The binder covers a largely helical patch on its target, a methylated-DNA-[protein]-cysteine S-methyltransferase DNA binding domain-containing protein. One side of the patch is a helix near the N-terminus, with charged and polar side chains. Beside it lie a short hydrophobic helical segment and its flanking loops. The binder is a 122-residue nanobody. All structures and binding effects described here come from computation rather than measurement.

Target sequence: MEQGTFTDQVYQVVARIPYGRVATYGQIAFFIGAPRSARQVGNALSHTPSFLSLPCHRVVNRLGRTAPGWTEQRRLLEGEGVSFRENGTVDLARSLWRPEE

Starting nanobody: QVQLQESGGGLVQAGGSLRLSCAASGNLSNVLFMGWYRQAPGKEREFVAGIFSSGITNYADSVKGRFTISRDNAKNTVYLQMNSLKPEDTAVYYCAVVKGRSSGSTDLKPYWGQGTQVTVSS

Modelled complex:
């Protein structure tokens, strides 16, 4: 892994999330070797520089909930074909990114 | 303390191809990301394509399938192959290098090239 902080590692994993798929904060934490750091992943993503053009909208919590206060996130995901359940969460069974398949 | 030199711009008819190059020099330790951006007159600079040090690439939706970013690490050079060019692609194209954070760093800061003009005629 190139030199970088925890935040720079988060960015590189998020960049891998495919169009039409989502990842959870915990999944990203696991990929960078810090499986207990899901909250820190969320903190890192909250101030992502726009010039990296990262698909931060593809990250949801373990229940499939979008980020609080980010009303456009659902619309962006639906535009990619991501299904939402009636309670407003992403249908993770259908849309969760599974990179080790 | 990073210098970037873009080349390969020019005038091309719609449907044509161009290949841009960006040679980086200076202090290249800890590079996180190299990318291409463009700015048309009267518009904001927009992201086109980028490549992380890990090899992961990103593309703007407007260029996916037409543009390809690649890197030659031995030459510290990133390339943008632009195919199926449209008049809407006309812009000054800028290369950027972003160095990764170290302990104690707070923000990422891109280093910019001077830009190279791409003009696509109809």
């Amino acid at each position: 892994m190139e030199q970088g902080t925890f935040t720079d590692q988060v960015y590189q994993v998020v960049a891998r999330i495919p169009y039409g798929r989502v990842a959870t904060y915990g999944q990203i934490a696991f990929f960078i070797g810090a499986p207990r750091s899901a909250r820190q992943v969320g903190n890192a993503l909250s101030h992502t520089p726009s010039f990296l053009s990262l698909p931060c909208h593809r990250v949801v919590n373990r229940l499939g909930r979008t980020a609080p206060g980010w009303t456009e996130q659902r619309r962006l995901l639906e535009g990619e074909g991501v299904s939402f359940r009636e309670n407003g969460t992403v249908d993770l069974a259908r849309s969760l990114w599974r990179p080790e398949e | 303390q990073v210098q970037l030199q873009e080349s390969g711009g020019g005038l091309v008819q719609a449907g044509g191809s161009l290949r841009l190059s960006c040679a980086a020099s200076g202090n290249l330790s800890n590079v996180l990301f190299m990318g291409w951006y463009r700015q048309a007159p009267g518009k904001e600079r927009e992201f086109v394509a980028g490549i992380f040090s890990s090899g992961i690439t990103n593309y703007a939706d407007s260029v996916k399938g037409r543009f390809t970013i690649s890197r030659d690490n031995a030459k510290n050079t990133v390339y943008l192959q632009m195919n199926s060019l449209k008049p809407e692609d006309t812009a000054v194209y800028y290369c950027a290098v972003v160095k990764g954070r170290s302990s104690g760093s707070t923000d990422l800061k891109p280093y910019w090239g001077q830009g190279t003009q791409v003009t696509v005629s109809s």

Residues are numbered sequentially along each chain, not by an antibody scheme. The N-terminal helix carries the target's Asp8, Tyr11, Gln12, Ala15 and Arg16, and the hydrophobic segment its Phe51 and Leu52. The nanobody meets them with its three CDR loops and part of its framework. Substitutions are always in the binder, and each mutant is made from and compared with the template, the best design so far.

## Mutant 1: positions 30 and 102

Asn30→Leu/Ser102→Thr yields a binder predicted to grip the target less firmly than the template, the starting nanobody. Neither position 30 in CDR1 nor position 102 in CDR3 makes steady contact with the target, before or after, so the contacts do not explain the loss. Both substitutions are dropped.

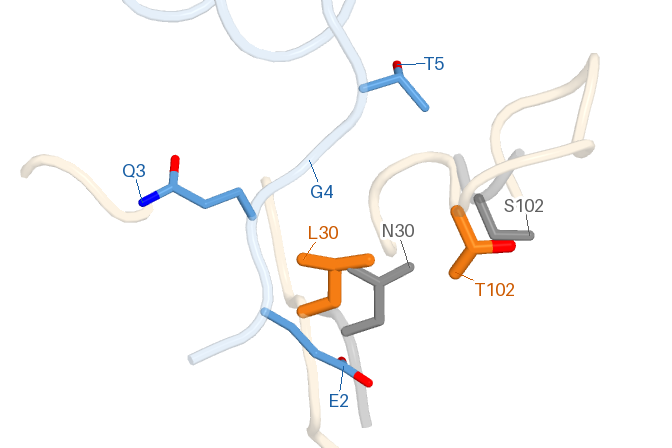
Asn30→Leu/Ser102→Thr with the target's Glu2, Gln3, Gly4 and Thr5, showing old side chains in gray, new ones in orange and target residues in blue. Each close-up shows one of several predicted models, with close polar atoms joined by dashes; some don't hold up in repeat predictions, and the text doesn't count them.

## Mutant 2: positions 31 and 102

Taken together, Val31→Thr/Ser102→Arg appears to disfavor predicted binding. Again neither position holds the target, but other contacts move. The binder's Leu32 and the backbone of its Ser54 let go of the target's Gln12. Binder Ile56 trades target Ala15 for Gln12, and binder Asp61 reaches target Tyr19. Substitutions outside the interface may therefore unsettle residues within it. The template stays.

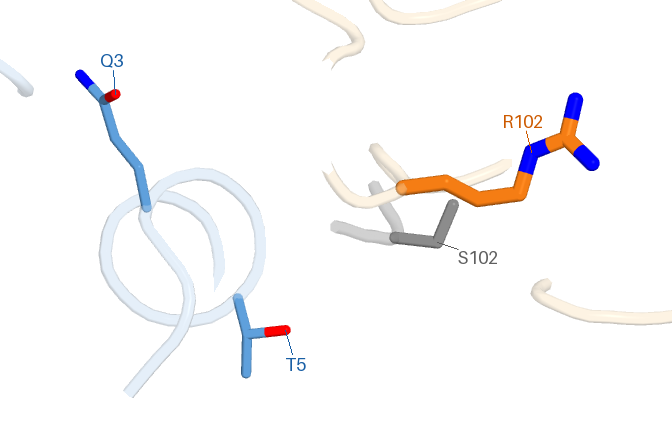
Ser102→Arg with the target's Gln3 and Thr5.

## Mutant 3: positions 33 and 101

With Phe33→Trp/Arg101→Lys, the binder is expected to bind far less readily. In the template, Phe33 of CDR1 rests on the target's Leu52, while Arg101 of CDR3 forms a salt bridge with the target's Asp8 and a hydrogen bond with its Tyr11. The mutant has no reliable modelled position on the target. Tryptophan may be too bulky, or lysine may fail to reproduce arginine's geometry, but the two effects cannot be separated. Neither substitution is kept.

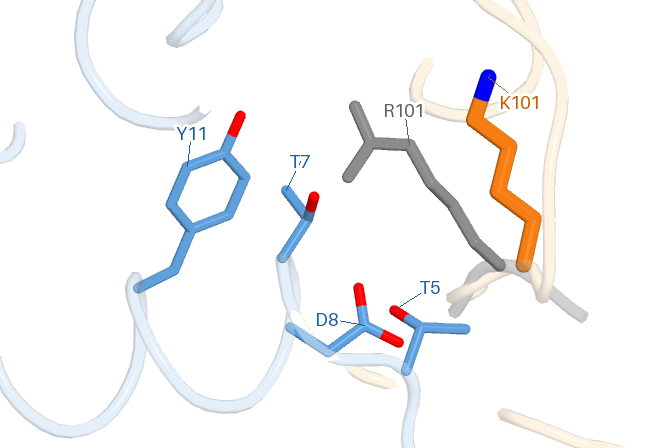
Arg101→Lys with the target's Thr5, Thr7, Asp8 and Tyr11.

## Mutant 4: position 102

Ser102→Gly gives a binder with a weaker predicted grip than the template. Serine has no steady partner, and glycine only brushes the target's Glu2, Gly4, Thr5 and Asp8. Glycine allows more backbone conformations, which could be a cost when no firm contact repays it. Ser102 stays in the template.

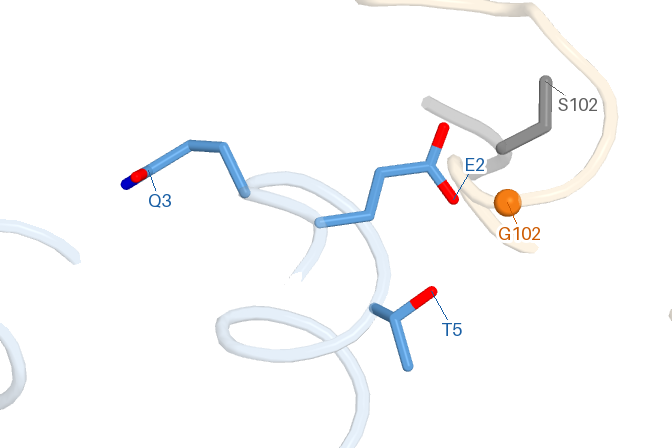
Ser102→Gly with the target's Glu2, Gln3 and Thr5.

## Mutant 5: positions 53 and 54

As a pair, Ser53→Ala/Ser54→Arg appears to work against predicted binding. Both positions are in CDR2, facing the target's Gln12, which position 53 only grazes as either serine or alanine. Arg54 keeps the backbone hydrogen bond to Gln12 but replaces the serine side chain's hydrogen bond with simple packing. Losing that short polar link is a plausible cause, though the alanine may contribute. The template is unchanged.

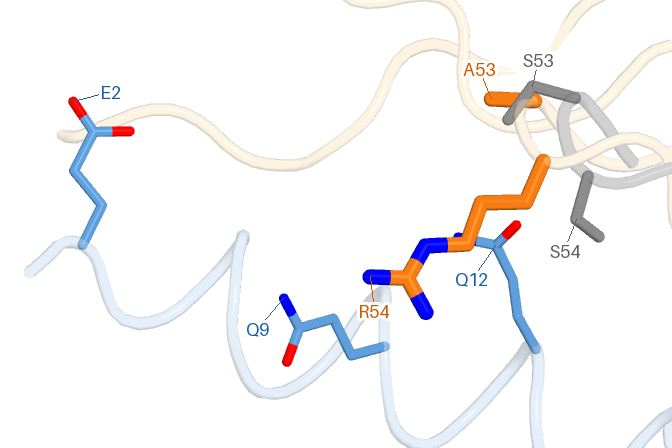
Ser53→Ala/Ser54→Arg with the target's Glu2, Gln9 and Gln12.

## Mutant 6: position 101

Carrying Arg101→Leu, the nanobody is computed to bind less readily. Leucine keeps the backbone hydrogen bond to the target's Asp8 and settles against its Gly4 and Thr7, but gives up the salt bridge and the hydrogen bond to target Tyr11. Binder Ser53 gains a hydrogen bond to target Gln12, and binder Ser102 now touches target Thr5 and bonds to Asp8 through its backbone. In this setting the gains apparently fall short of what arginine provides, and the template keeps Arg101.

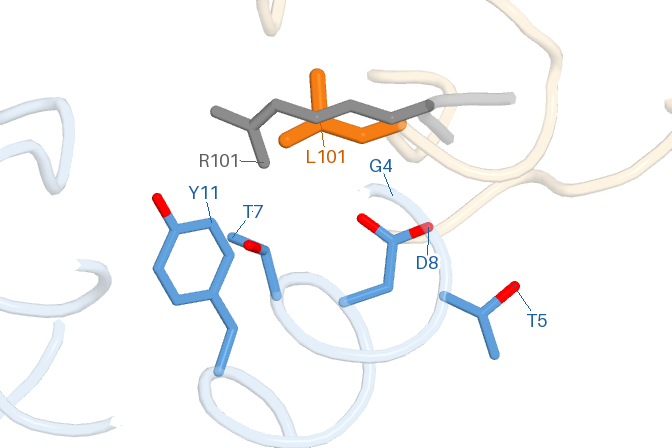
Arg101→Leu with the target's Gly4, Thr5, Thr7, Asp8 and Tyr11.

## Mutant 7: positions 32 and 102

Leu32→Ile/Ser102→Tyr yields a binder predicted to hold the target far less firmly. The template's Leu32, in CDR1, lies across the target's Asp8 and Gln12, whereas the mutant cannot be placed with confidence. Isoleucine branches closer to the backbone and may fit the helix poorly, or tyrosine may crowd CDR3. Both are discarded.

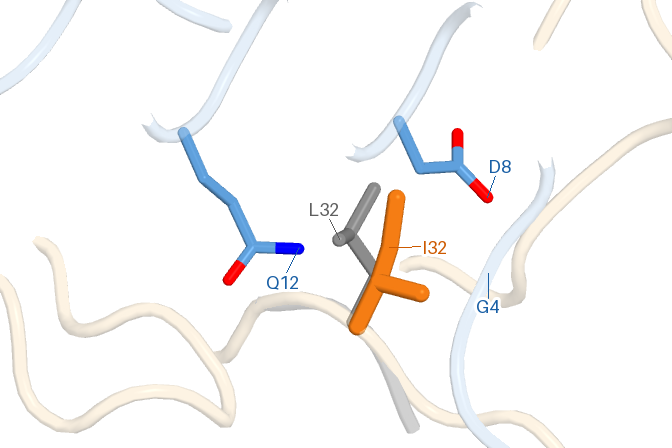
Leu32→Ile with the target's Gly4, Asp8 and Gln12.

## Mutant 8: positions 54 and 100

In combination, Ser54→Arg/Gly100→Ser appears to strongly disfavor predicted binding. In the template, Ser54 hydrogen-bonds to the target's Gln12, and Gly100 of CDR3 skims its Asp8. The mutant has no dependable binding arrangement. Arg54 still allows one in mutant 5, which casts suspicion on the loss of glycine, although that mutant also differs at position 53. The template stands.

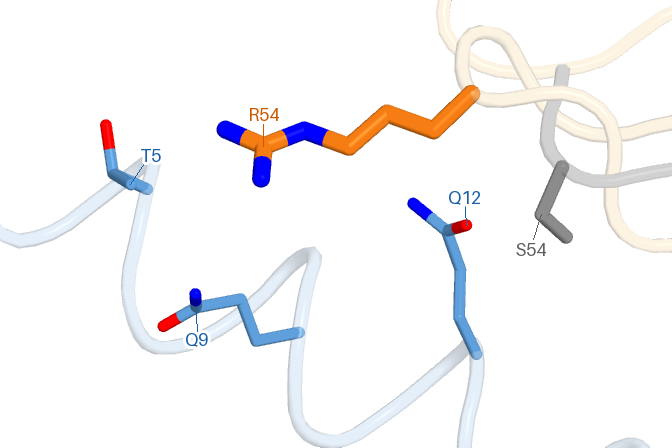
Ser54→Arg with the target's Thr5, Gln9 and Gln12.

## Mutant 9: positions 52 and 54

With Phe52→Trp/Ser54→Asn, the binder is expected to bind more readily. Phe52 in CDR2 contacts the target's Gln12, Ala15 and Leu54. The larger tryptophan leaves Gln12, keeps Ala15 and Leu54, and adds the target's Tyr11 and Leu52, bridging the helix and the hydrophobic segment.

Asn54 retains the backbone hydrogen bond to Gln12, while its side chain bonds to that residue's main chain. Binder Ser53 also gains a hydrogen bond to Gln12. Broader hydrophobic burial beside well-matched polar groups probably explains the gain, but neither substitution can be credited alone. Both enter the template.

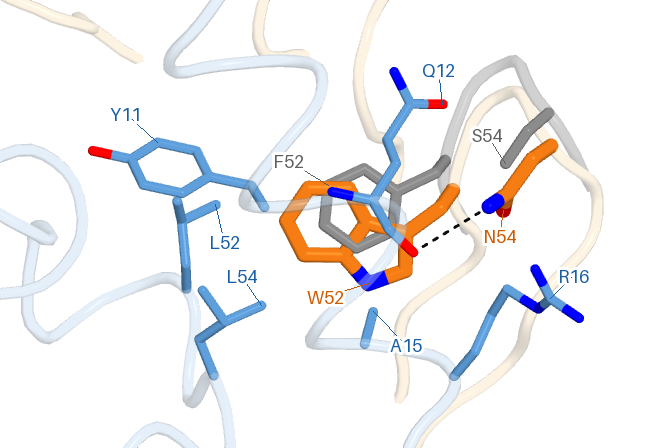
Phe52→Trp/Ser54→Asn with the target's Tyr11, Gln12, Ala15, Arg16, Leu52 and Leu54.

## Mutant 10: positions 101 and 102

Arg101→Leu/Ser102→Gly produces a binder with a firmer predicted grip than the new template. Leu101 again exchanges arginine's salt bridge and Tyr11 hydrogen bond for packing on the target's Gly4 and Thr7, keeping its backbone bond to target Asp8. Gly102 adds its own backbone hydrogen bond to Asp8, where the template's serine has no steady contact.

Each substitution alone lowers predicted binding in the starting nanobody. Glycine may let the loop settle more comfortably around the leucine, but Trp52 and Asn54 are now present and could also account for the reversal. A substitution's value evidently depends on its context. The pair is carried forward.

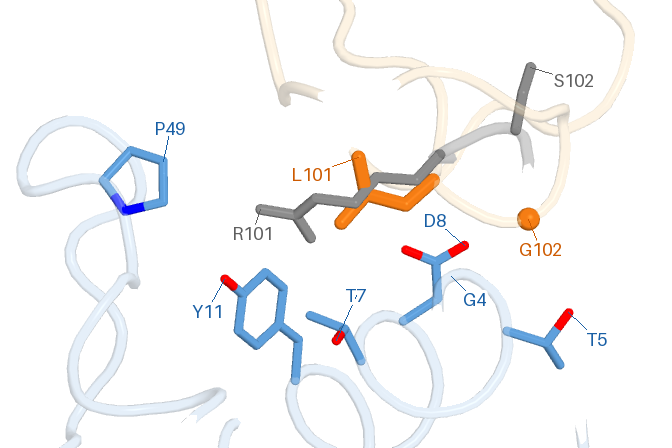
Arg101→Leu/Ser102→Gly with the target's Gly4, Thr5, Thr7, Asp8, Tyr11 and Pro49.

## Mutant 11: position 56

Taken on its own, Ile56→Gly appears to favor predicted binding. Isoleucine in CDR2 presses on the target's Ala15 and Arg16, which glycine hardly reaches. In exchange, binder Asn54 gains packing and a backbone hydrogen bond with Arg16, and framework Lys64 meets the target's Tyr19. Removing the side chain likely lets CDR2 sit closer to the helix. Gly56 joins the template.

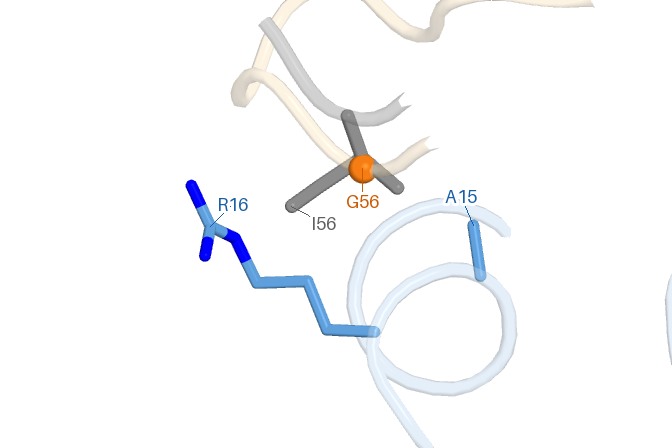
Ile56→Gly with the target's Ala15 and Arg16.

## Mutant 12: positions 33 and 98

Given Phe33→Tyr/Val98→Ile, the binder is computed to bind much less readily. Tyr33 still rests on the target's Leu52, and Ile98 in CDR3 keeps valine's contact with target Phe51 while also reaching Leu52. No lost contact explains the drop. The extra hydroxyl or methyl group may crowd an already snug hydrophobic region. Phe33 and Val98 remain.

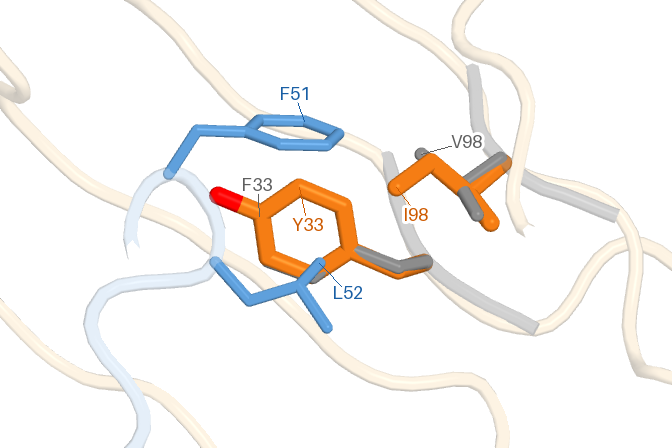
Phe33→Tyr/Val98→Ile with the target's Phe51 and Leu52.

## Mutant 13: position 54

Asn54→His yields a binder predicted to grip far less firmly than the template. Histidine preserves the backbone hydrogen bonds to the target's Gln12 and Arg16. However, its side chain bonds to the side chain of Gln12 instead of the main chain, and it no longer lies against Arg16. The ring seems to fit less well than asparagine's compact amide, so Asn54 is retained.

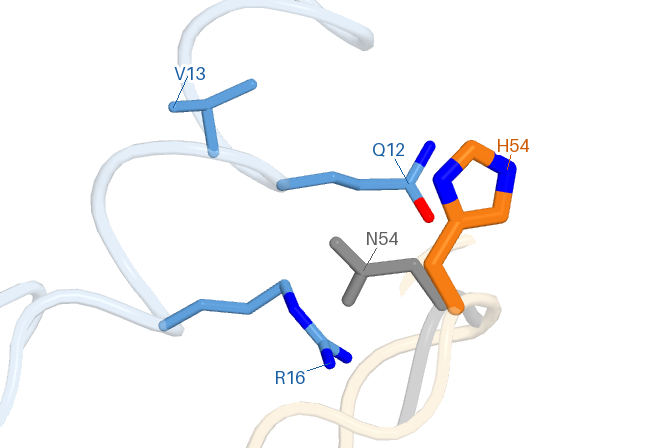
Asn54→His with the target's Gln12, Val13 and Arg16.

## Mutant 14: position 110

By itself, Pro110→Leu appears to weigh heavily against predicted binding. Pro110 in CDR3 sits against the target's Phe51, and with leucine no trustworthy complex emerges. Leucine is also hydrophobic, so proline's compact shape or its restraint on the backbone is probably what matters. The template keeps it.

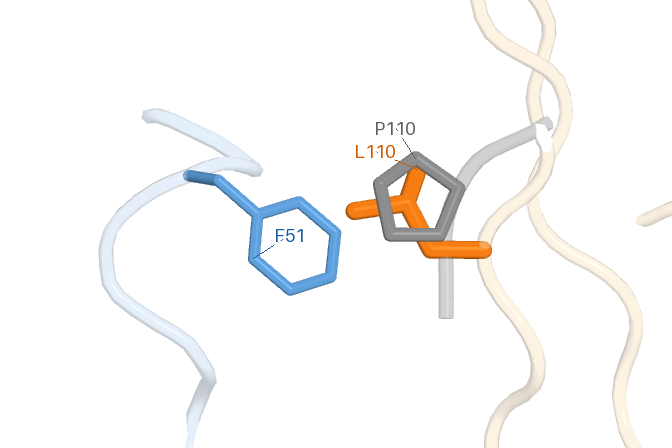
Pro110→Leu with the target's Phe51.

## Mutant 15: positions 32 and 108

With Leu32→Asn/Leu108→Glu, the binder is expected to bind far less readily. Asn32 gains a hydrogen bond to the target's Asp8 but loses contact with its Gln12. In CDR3, Leu108 nestles against the target's Tyr11 and Pro49, whereas glutamate only skirts Pro49 and Phe51.

The whole binder shifts. Despite some new contacts elsewhere, its Trp52 leaves target Ala15 and Leu54, and its Ser53 loses the bond to Gln12. These polar replacements apparently cannot hold the position the leucines support. Neither is adopted.

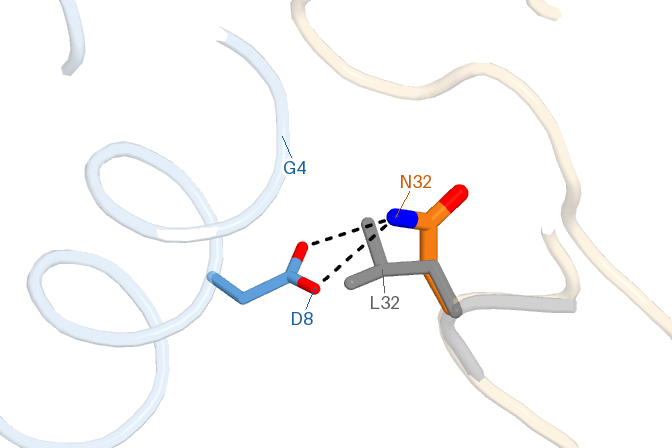
Leu32→Asn with the target's Gly4 and Asp8, the old binder laid onto the new pose.

## Mutant 16: positions 56 and 102

Gly56→Tyr/Gly102→Tyr gives a binder with a far weaker predicted grip. In the template, Gly56 passes lightly over the target's Ala15 and Arg16, and the backbone of Gly102 bonds to its Asp8. With tyrosines, the binder's placement becomes uncertain. Either ring could obstruct a close approach to the helix, and both glycines stay.

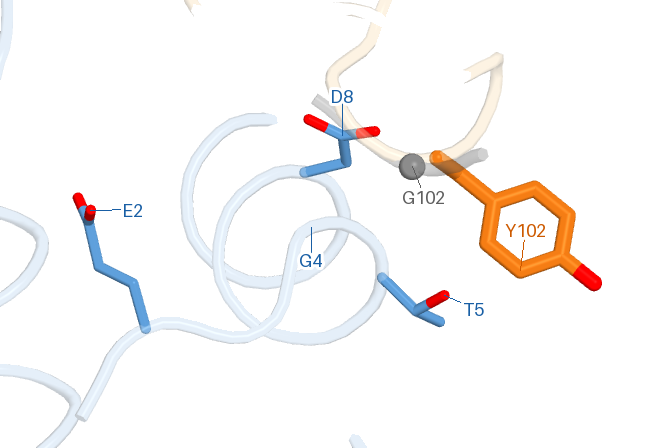
Gly102→Tyr with the target's Glu2, Gly4, Thr5 and Asp8.

## What the target asks of a binder

The best design is mutant 11, which differs from the start by Phe52→Trp/Ser54→Asn/Ile56→Gly/Arg101→Leu/Ser102→Gly. Its predicted binding is far better than the starting nanobody's, and its interface is modelled with confidence.

Final nanobody: QVQLQESGGGLVQAGGSLRLSCAASGNLSNVLFMGWYRQAPGKEREFVAGIWSNGGTNYADSVKGRFTISRDNAKNTVYLQMNSLKPEDTAVYYCAVVKGLGSGSTDLKPYWGQGTQVTVSS

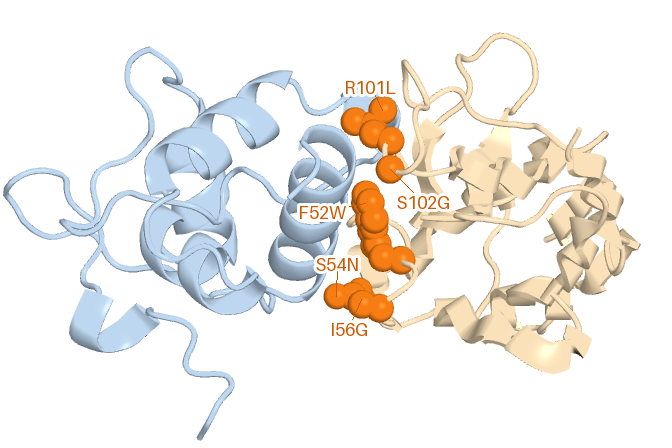
The whole final complex, with the target pale blue, the binder pale orange and the side chains that differ from the start as orange spheres.

Around the target's Phe51 and Leu52, the predictions favor closely fitted hydrophobic residues: the binder's Phe33, Val98 and Pro110, with Trp52 spanning to the helix. Leucines at binder positions 32 and 108 cover the target's Asp8 and Gln12, and its Tyr11 and Pro49, respectively. Framework Tyr37 bonds to the backbone of target Phe51, and framework Phe47 rests on target Ser53, though neither is varied here.

Along the helix, the predictions favor compact residues and backbone hydrogen bonds. Binder Ser53 and Asn54 engage the target's Gln12, Asn54 also reaches its Arg16, and Gly56 leaves room. Leu101 and Gly102, favored only together and in the improved CDR2 background, hold target Asp8 through their backbones without a salt bridge.

The predictions argue against replacing binder Pro110 with leucine or Asn54 with histidine. With less certainty, because the evidence comes from paired substitutions, they discourage arginine at 54, large rings at 56 and 102, extra bulk at 33 and 98, and polar side chains at 32 and 108.